A minibinder against kinase-associated lipoprotein B

The binder covers a patch of beta strands and neighbouring loops on kinase-associated lipoprotein B from Bacillales, where an exposed strand edge lies among hydrophobic and charged side chains. Every structure and binding outcome here comes from computation, and none has been measured.

Target sequence: MNHAGFTAGSLVRASYKTGEYIGEVVEQSSPAKAAVKILAVVKHPKQGNLHHPDNPDVAFFHQRRALSYQEIALMPIETIRPYQGSVPDYHQSLQQALEADMEEMRRTIRFAEKCLAELEQLKKEY

Starting binder, 68 residues: QEYTFSEAFALYLLRLSKAERKAAARRLGGSIVRVDDGDYRVEVRTPEGTLVFRMDDDDDDVSVVLVQ

Folding the sequences together gives this model.
């Protein structure tokens, strides 16, 4: 099936930069992109410089906000999929997505701290 | 599908290139503020509220929201 299934009013899951959202198609703006109106947040966008991931010492460490309720964004067609299901409350979805990203970051920090502790111990032995 | 004035205007601006969007914002008396390196926030007042655009210099990523 071609992308004709993304007519106005279709519920979709789509990505914008590193964030993922549930939204409603407004129109297909070009062969490569569709305008999608945001209804809920699935995945909060990543922070920092996306061209230099994992580098905290970049000149500009970007704060990246989730798209707002009813914000219209141009989404790459290849990221758009039909969505079947209820649309969660926007505010609840935003809080849940944010909290999930924060928990993932805390796990990453804890892992890095454990790795560093082992290396410090080895340094004493070498 | 029928659009409000602000929706129709937002879609018009979303169809432009980024250079054309910056020029259109200036012609309409909007403000352009650099948010960080490569991202811009543009505000355009309308009778229904303020249209806030976010644009990326490095690609065609753009979004718009009406803030009342």

The binder's fourth strand pairs with that edge, Val62 and Val64 making backbone hydrogen bonds to target Leu74 and Ile72. Its first helix lies over target Val26, Glu27, Ile72 and Leu74, while several of its aspartates meet target Lys17, Lys33 and Arg64. This is the current lead at the outset. Mutations always refer to the binder, and each design is built on and compared with the current lead.

The first design is p.Gln1Glu + p.Leu11Trp + p.Leu14Arg + p.Val65Arg. Gln1 grazes target Ala8, helix residues Leu11 and Leu14 cover target Val26, Glu27, Ile72 and Leu74, and Val65 rests against target Glu71. It ranks far lower, and the model cannot place it reliably. A charge at position 14 may suit the hydrophobic patch poorly, though any of the mutations could contribute.

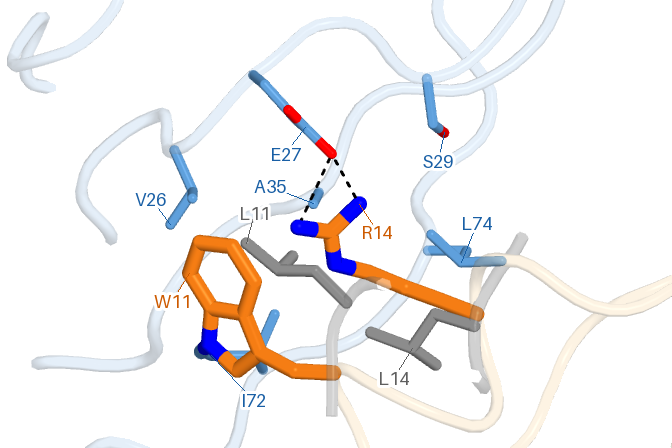
Binder p.Leu14Arg and p.Leu11Trp near target Val26, Glu27, Ile72 and Leu74, with old side chains gray, new ones orange and target residues blue. Here and below, any dashes link polar atoms that lie close in one sampled model; the text counts only contacts that most of the models share.

In p.Asp61Pro, the replaced loop residue lies against target Tyr16 and Lys17 and forms a salt bridge with Lys33. Predicted affinity falls steeply, and no dependable complex emerges. Proline removes the charge and restricts the backbone just before the pairing strand, and either effect could be responsible.

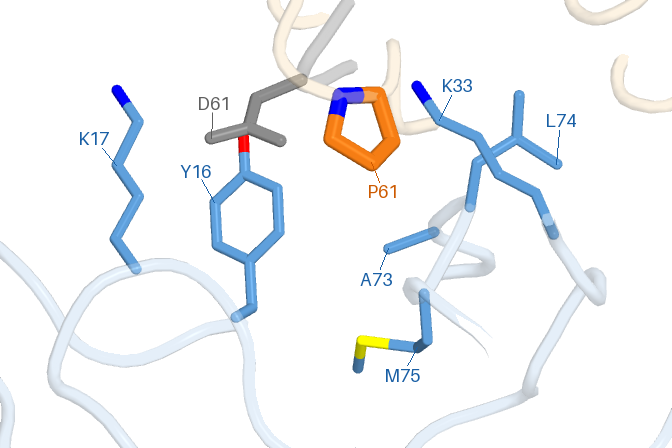
Binder p.Asp61Pro beside target Tyr16, Lys17 and Lys33.

With p.Asp39Glu, a second-strand acid that bridges to target Lys17 and Arg64 gains a methylene group. Predicted affinity increases, and this becomes the current lead. Glu39 only brushes target Arg64, and binder Asp60 loses its backbone hydrogen bond to target Lys33, so the contacts do not explain the gain.

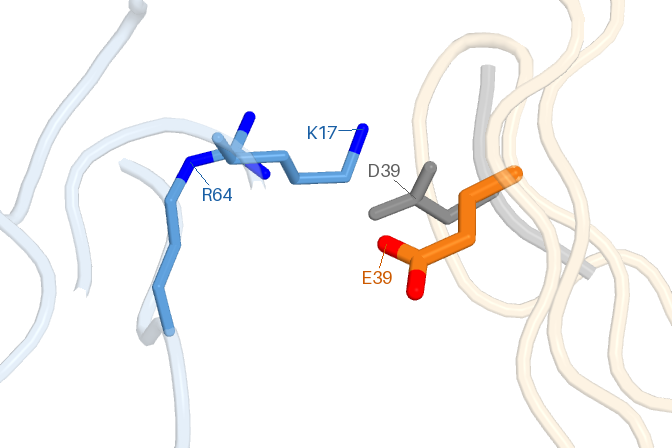
Binder p.Asp39Glu with target Lys17 and Arg64.

Next comes p.Leu14Trp + p.Asp36Gly + p.Val64Pro. In the current lead, Leu14 touches target Ile72, first-strand Asp36 hydrogen-bonds to target His62, and Val64 pairs with the backbone of target Ile72. By the model, this design is much less likely to bind, and its placement is uncertain. Proline has no amide hydrogen to donate and plausibly disrupts strand pairing, although its effect is not isolated.

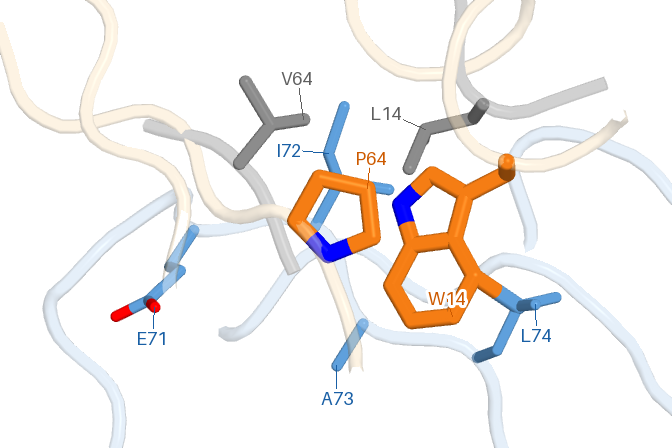
Binder p.Leu14Trp and p.Val64Pro along target Glu71, Ile72, Ala73 and Leu74.

The design p.Leu11Met + p.Arg15Val + p.Asp61Glu + p.Val64Ile changes Leu11 over target Val26, Arg15 in its salt bridge with target Glu27, Asp61 between target Lys17 and Lys33, and Val64 opposite target Ile72. It is predicted to bind far more weakly. Met11 shifts to target Glu27, Val15 has no steady partner, and Glu61 keeps the bridge to target Lys17 but not Lys33. Ile64 still pairs, yet binder Leu14 leaves target Ile72 and binder Val62 loses its bond to target Tyr16. These losses probably outweigh new contacts from binder Tyr3 and Glu7.

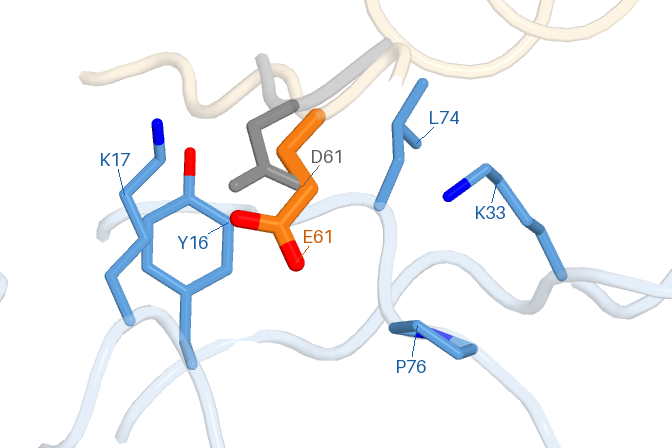
Binder p.Asp61Glu near target Tyr16, Lys17 and Lys33.

In p.Leu11Trp + p.Leu14Ile + p.Arg15Ser + p.Val64Phe, the original helix residues meet target Val26, Ile72 and Glu27 respectively, and Val64 holds the strand edge. Predicted affinity decreases. Trp11 spreads across target Val26, Ala35 and Ile72, Phe64 also leans on target Ile72, and the binder gains bonds to target His51 and His62. However, Ile14 only skims target Leu74, Ser15 loses target Glu27, and binder Tyr3 and Val62 release target Val26 and Tyr16. The added bulk seems not to compensate.

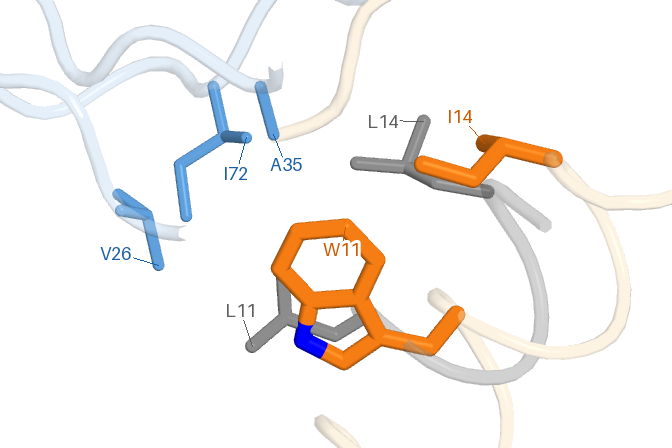
Binder p.Leu11Trp and p.Leu14Ile with target Val26, Ala35 and Ile72.

The combination p.Leu11His + p.Arg15Trp + p.Asp36Tyr + p.Ser63Gln replaces residues touching target Val26, Glu27 and His62, along with strand residue Ser63, which hydrogen-bonds to target Glu71 and sits against Ala73. The design ranks far lower, without a trustworthy pose. Glutamine may be too long for the serine's place, but the cause cannot be separated from the other changes.

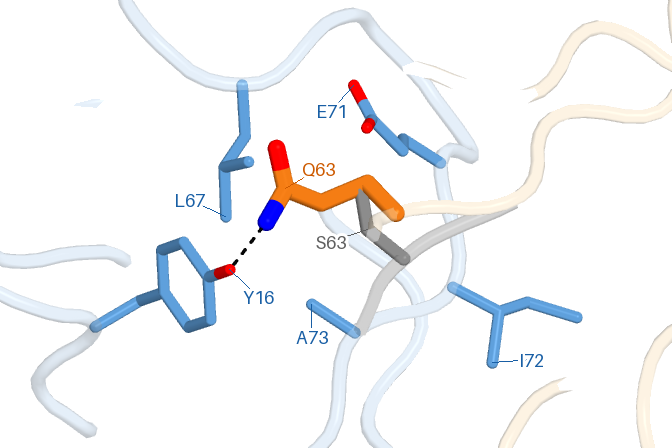
Binder p.Ser63Gln near target Glu71, Ile72 and Ala73.

For p.Leu11Ala + p.Asp36Glu + p.Val64Leu, the existing contacts are Leu11 with target Val26, Asp36 with target His62, and Val64 with the backbone of target Ile72. Predicted affinity falls. Leu64 preserves the pairing, and Glu36 touches target His62 without the hydrogen bond. Ala11 meets target Glu27 instead of Val26, which binder Tyr3 also leaves, so uncovering that valine is one plausible cost.

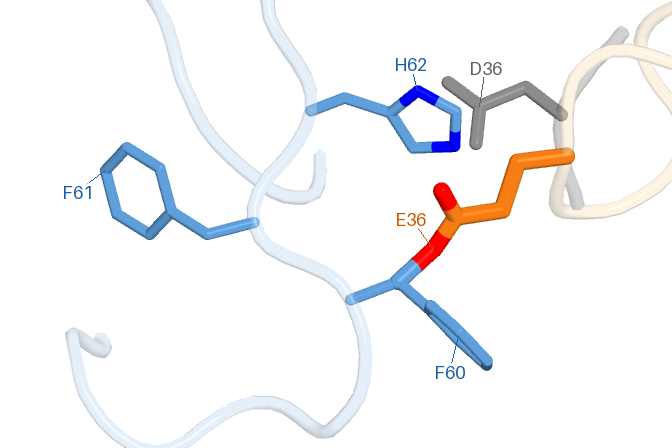
Binder p.Asp36Glu beside target Phe60, Phe61 and His62.

The design p.Tyr3Arg + p.Val62Ile + p.Ser63Asn + p.Val64Gln alters loop residue Tyr3, which rests on target Val26, and the strand segment that bonds to target Tyr16, Leu74, Glu71 and Ile72. Binding is much less likely, by the model, which settles on no convincing arrangement. Asparagine and glutamine favor beta structure less than valine does, so the pairing strand may suffer.

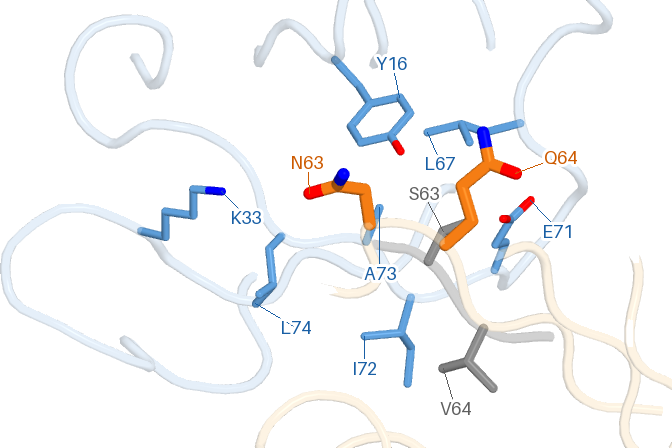
Binder p.Ser63Asn and p.Val64Gln opposite target Glu71, Ile72, Ala73 and Leu74.

In p.Arg54Glu + p.Asp60Met + p.Asp61Glu + p.Val64Thr, third-strand Arg54 and loop residue Asp60 start with only faint contacts to target Tyr16 and Lys33. Asp61 bridges target Lys17 and Lys33, and Val64 pairs with target Ile72. Predicted affinity drops sharply, and the complex is too uncertain to inspect. Disturbing the acidic loop beside those lysines is one possible reason among several.

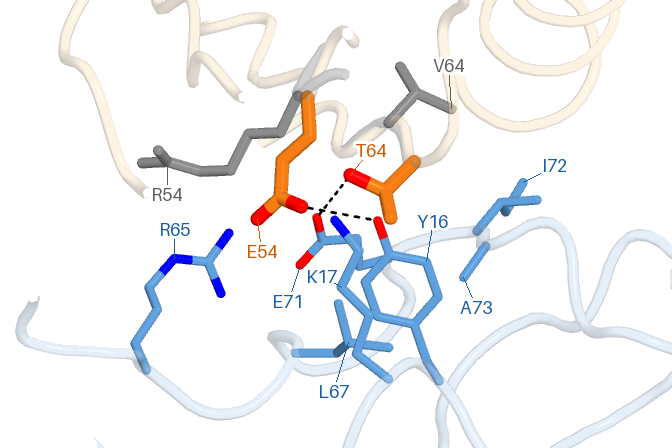
Binder p.Val64Thr and p.Arg54Glu near target Tyr16, Arg65, Glu71 and Ile72.

With p.Asp37Glu + p.Glu39Lys + p.Val62Lys, the outgoing acids lightly touch target His62 and Arg64, while Val62 bonds to target Tyr16 and Leu74 and nestles against the leucine. This design ranks far lower and has no reliable placement. Adding lysines near target Lys17 and Arg64 could cause repulsion, and a charge is probably a poor neighbour for target Leu74.

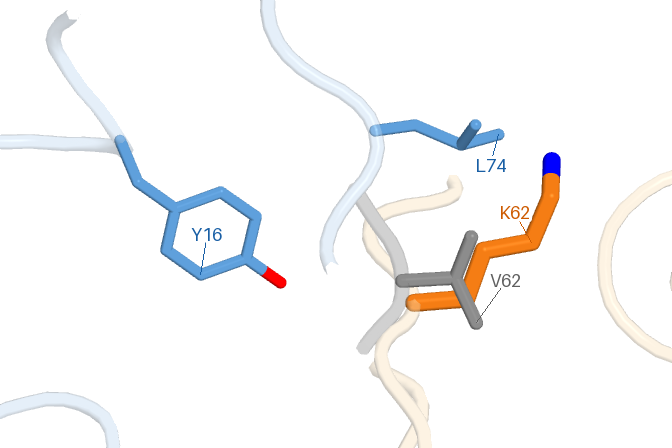
Binder p.Val62Lys with target Tyr16 and Leu74.

The single mutation p.Val64Phe enlarges a residue whose contact with target Ile72 is through the backbone. It is predicted to bind more weakly. Phe64 keeps the pairing and adds side-chain contact with target Ile72, but binder Leu14 loses that residue and binder Asp61 loses its bridge to target Lys17. The ring may displace the helix, trading away an existing contact.

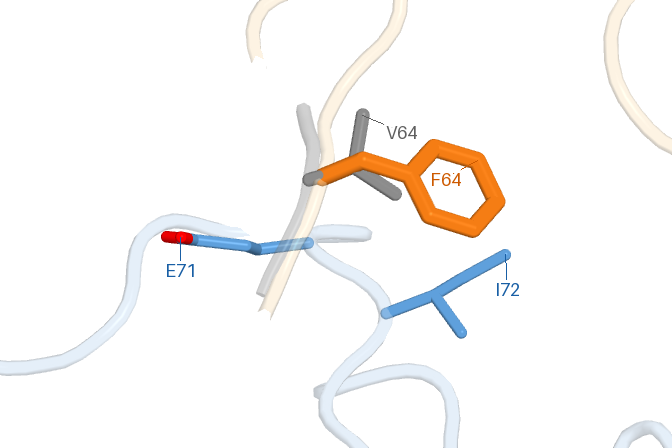
Binder p.Val64Phe beside target Glu71 and Ile72.

Next, p.Tyr3Phe + p.Asp36Glu + p.Asp37Gly + p.Arg54Asp changes Tyr3 on target Val26, Asp36 and Asp37 at target His62, and Arg54 at the fringe of target Tyr16. Predicted affinity is essentially unchanged, and the current lead stays. Phe3 still covers target Val26, Glu36 moves to target Phe60, and Gly37 makes only slight contact. Asp54 forms a salt bridge with target Arg65 but also approaches target Glu71, so attraction and repulsion may cancel.

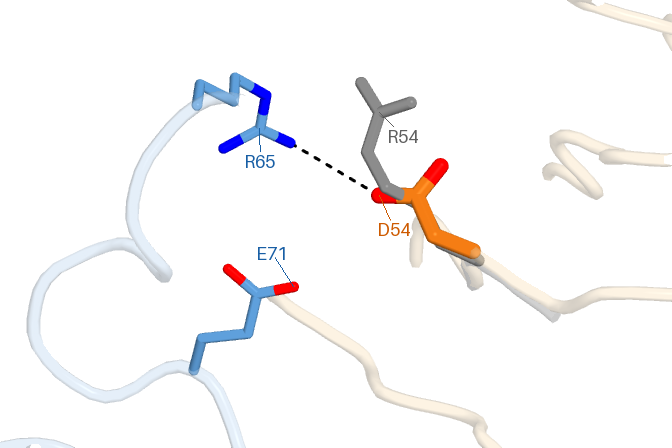
Binder p.Arg54Asp with target Arg65 and Glu71.

In p.Glu2His + p.Asp36Glu + p.Val44Ile, only Asp36 has a steady partner, its hydrogen bond to target His62. Glu2 is near the amino terminus and Val44 is in the second strand. The design ranks higher and becomes the current lead. His2 and Ile44 make no lasting target contact, and Glu36 merely grazes target His62 and Gln63. The contacts offer no explanation, and p.Asp36Glu cannot take the credit, having also appeared in lower and level designs.

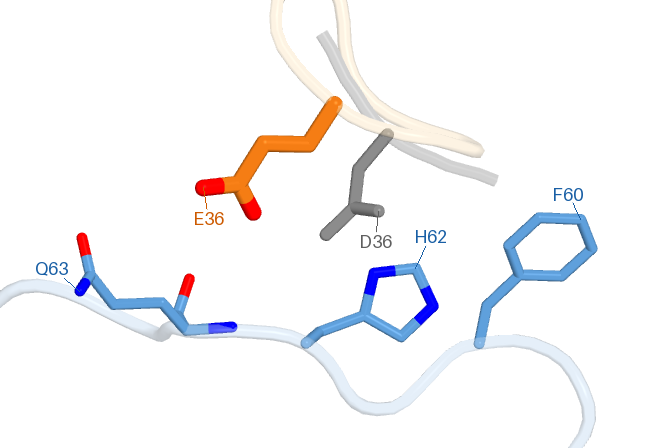
Binder p.Asp36Glu near target Phe60, His62 and Gln63.

The mutation p.Val62Ala trims the strand residue that bonds to target Tyr16 and Leu74 and lies against the leucine's side chain. The ranking holds about level, and the mutation is not kept. Ala62 retains the backbone bonds but loses the side-chain contact, and binder Asp59 loses a salt bridge to target Lys17. The backbone appears to do most of the work here.

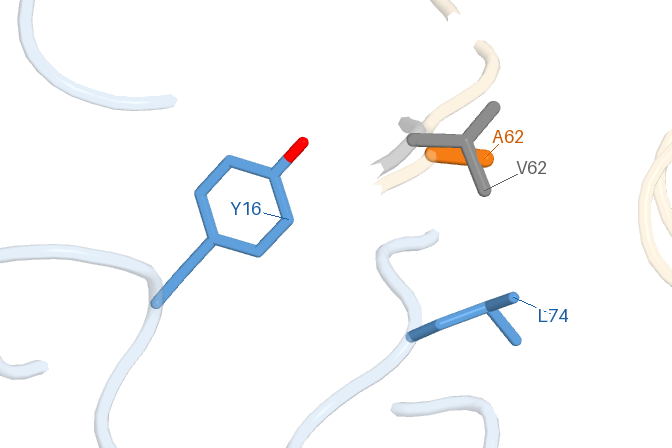
Binder p.Val62Ala with target Tyr16 and Leu74.

In p.Gln1His + p.Arg15Tyr + p.Asp56Tyr + p.Asp59Thr, Gln1 has no steady partner, Arg15 bridges to target Glu27, and third-strand Asp56 and loop residue Asp59 both bridge to target Lys17. Predicted affinity rises, making this the current lead. Tyr15 hydrogen-bonds to target Glu27 and lies across Ser29 and Leu74. Tyr56 rests against target Lys17, Thr59 just reaches it, and His1 stays free. Binder Arg54 gains bonds to the backbone of target Arg65 and Ala66, while binder Leu14 and Asp61 lose contact with target Ile72 and Tyr16. Broader aromatic contact may more than repay the lost salt bridges, though no mutation is isolated.

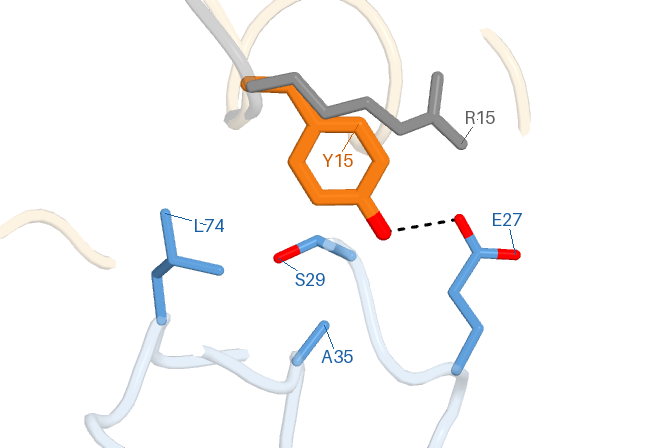
Binder p.Arg15Tyr with target Glu27, Ser29, Ala35 and Leu74.

That design is the best overall, ranking far higher than the start with a confidently predicted interface. It carries p.Gln1His + p.Glu2His + p.Arg15Tyr + p.Asp36Glu + p.Asp39Glu + p.Val44Ile + p.Asp56Tyr + p.Asp59Thr.

Final binder: HHYTFSEAFALYLLYLSKAERKAAARRLGGSIVRVEDGEYRVEIRTPEGTLVFRMYDDTDDVSVVLVQ

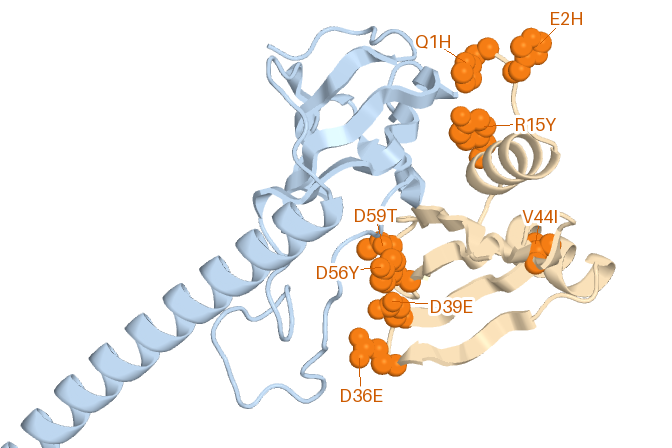
The whole final complex, with the target pale blue, the binder pale orange and side chains that differ from the start shown as orange spheres.

The predictions favor a binder strand that pairs with target Ile72 and Leu74. Binder position 62 accepts valine or alanine, Ser63 supplies a small hydrogen-bonding partner for target Glu71, and position 64 does best as valine. Every design replacing that valine ranks lower, although only phenylalanine is tested alone. On the helix, the favored arrangement has leucines at 11 and 14 over target Val26, Ile72 and Leu74, and a tyrosine at 15 that both bonds to target Glu27 and covers nearby surface. An aromatic residue at binder position 3 adds cover for target Val26.

Around target Lys17, the best-ranked design combines binder Asp61 with Tyr56, while binder Arg54 reaches target Glu71 and the backbone of Arg65 and Ala66. Salt bridges from binder positions 39, 56 and 59 appear dispensable. The predictions argue against proline at binder position 61 and a bulky ring at 64. Less firmly, because the evidence comes from combined mutations, they also disfavor proline in the pairing strand, longer side chains at 63, and positive charge at binder positions 14, 39 and 62.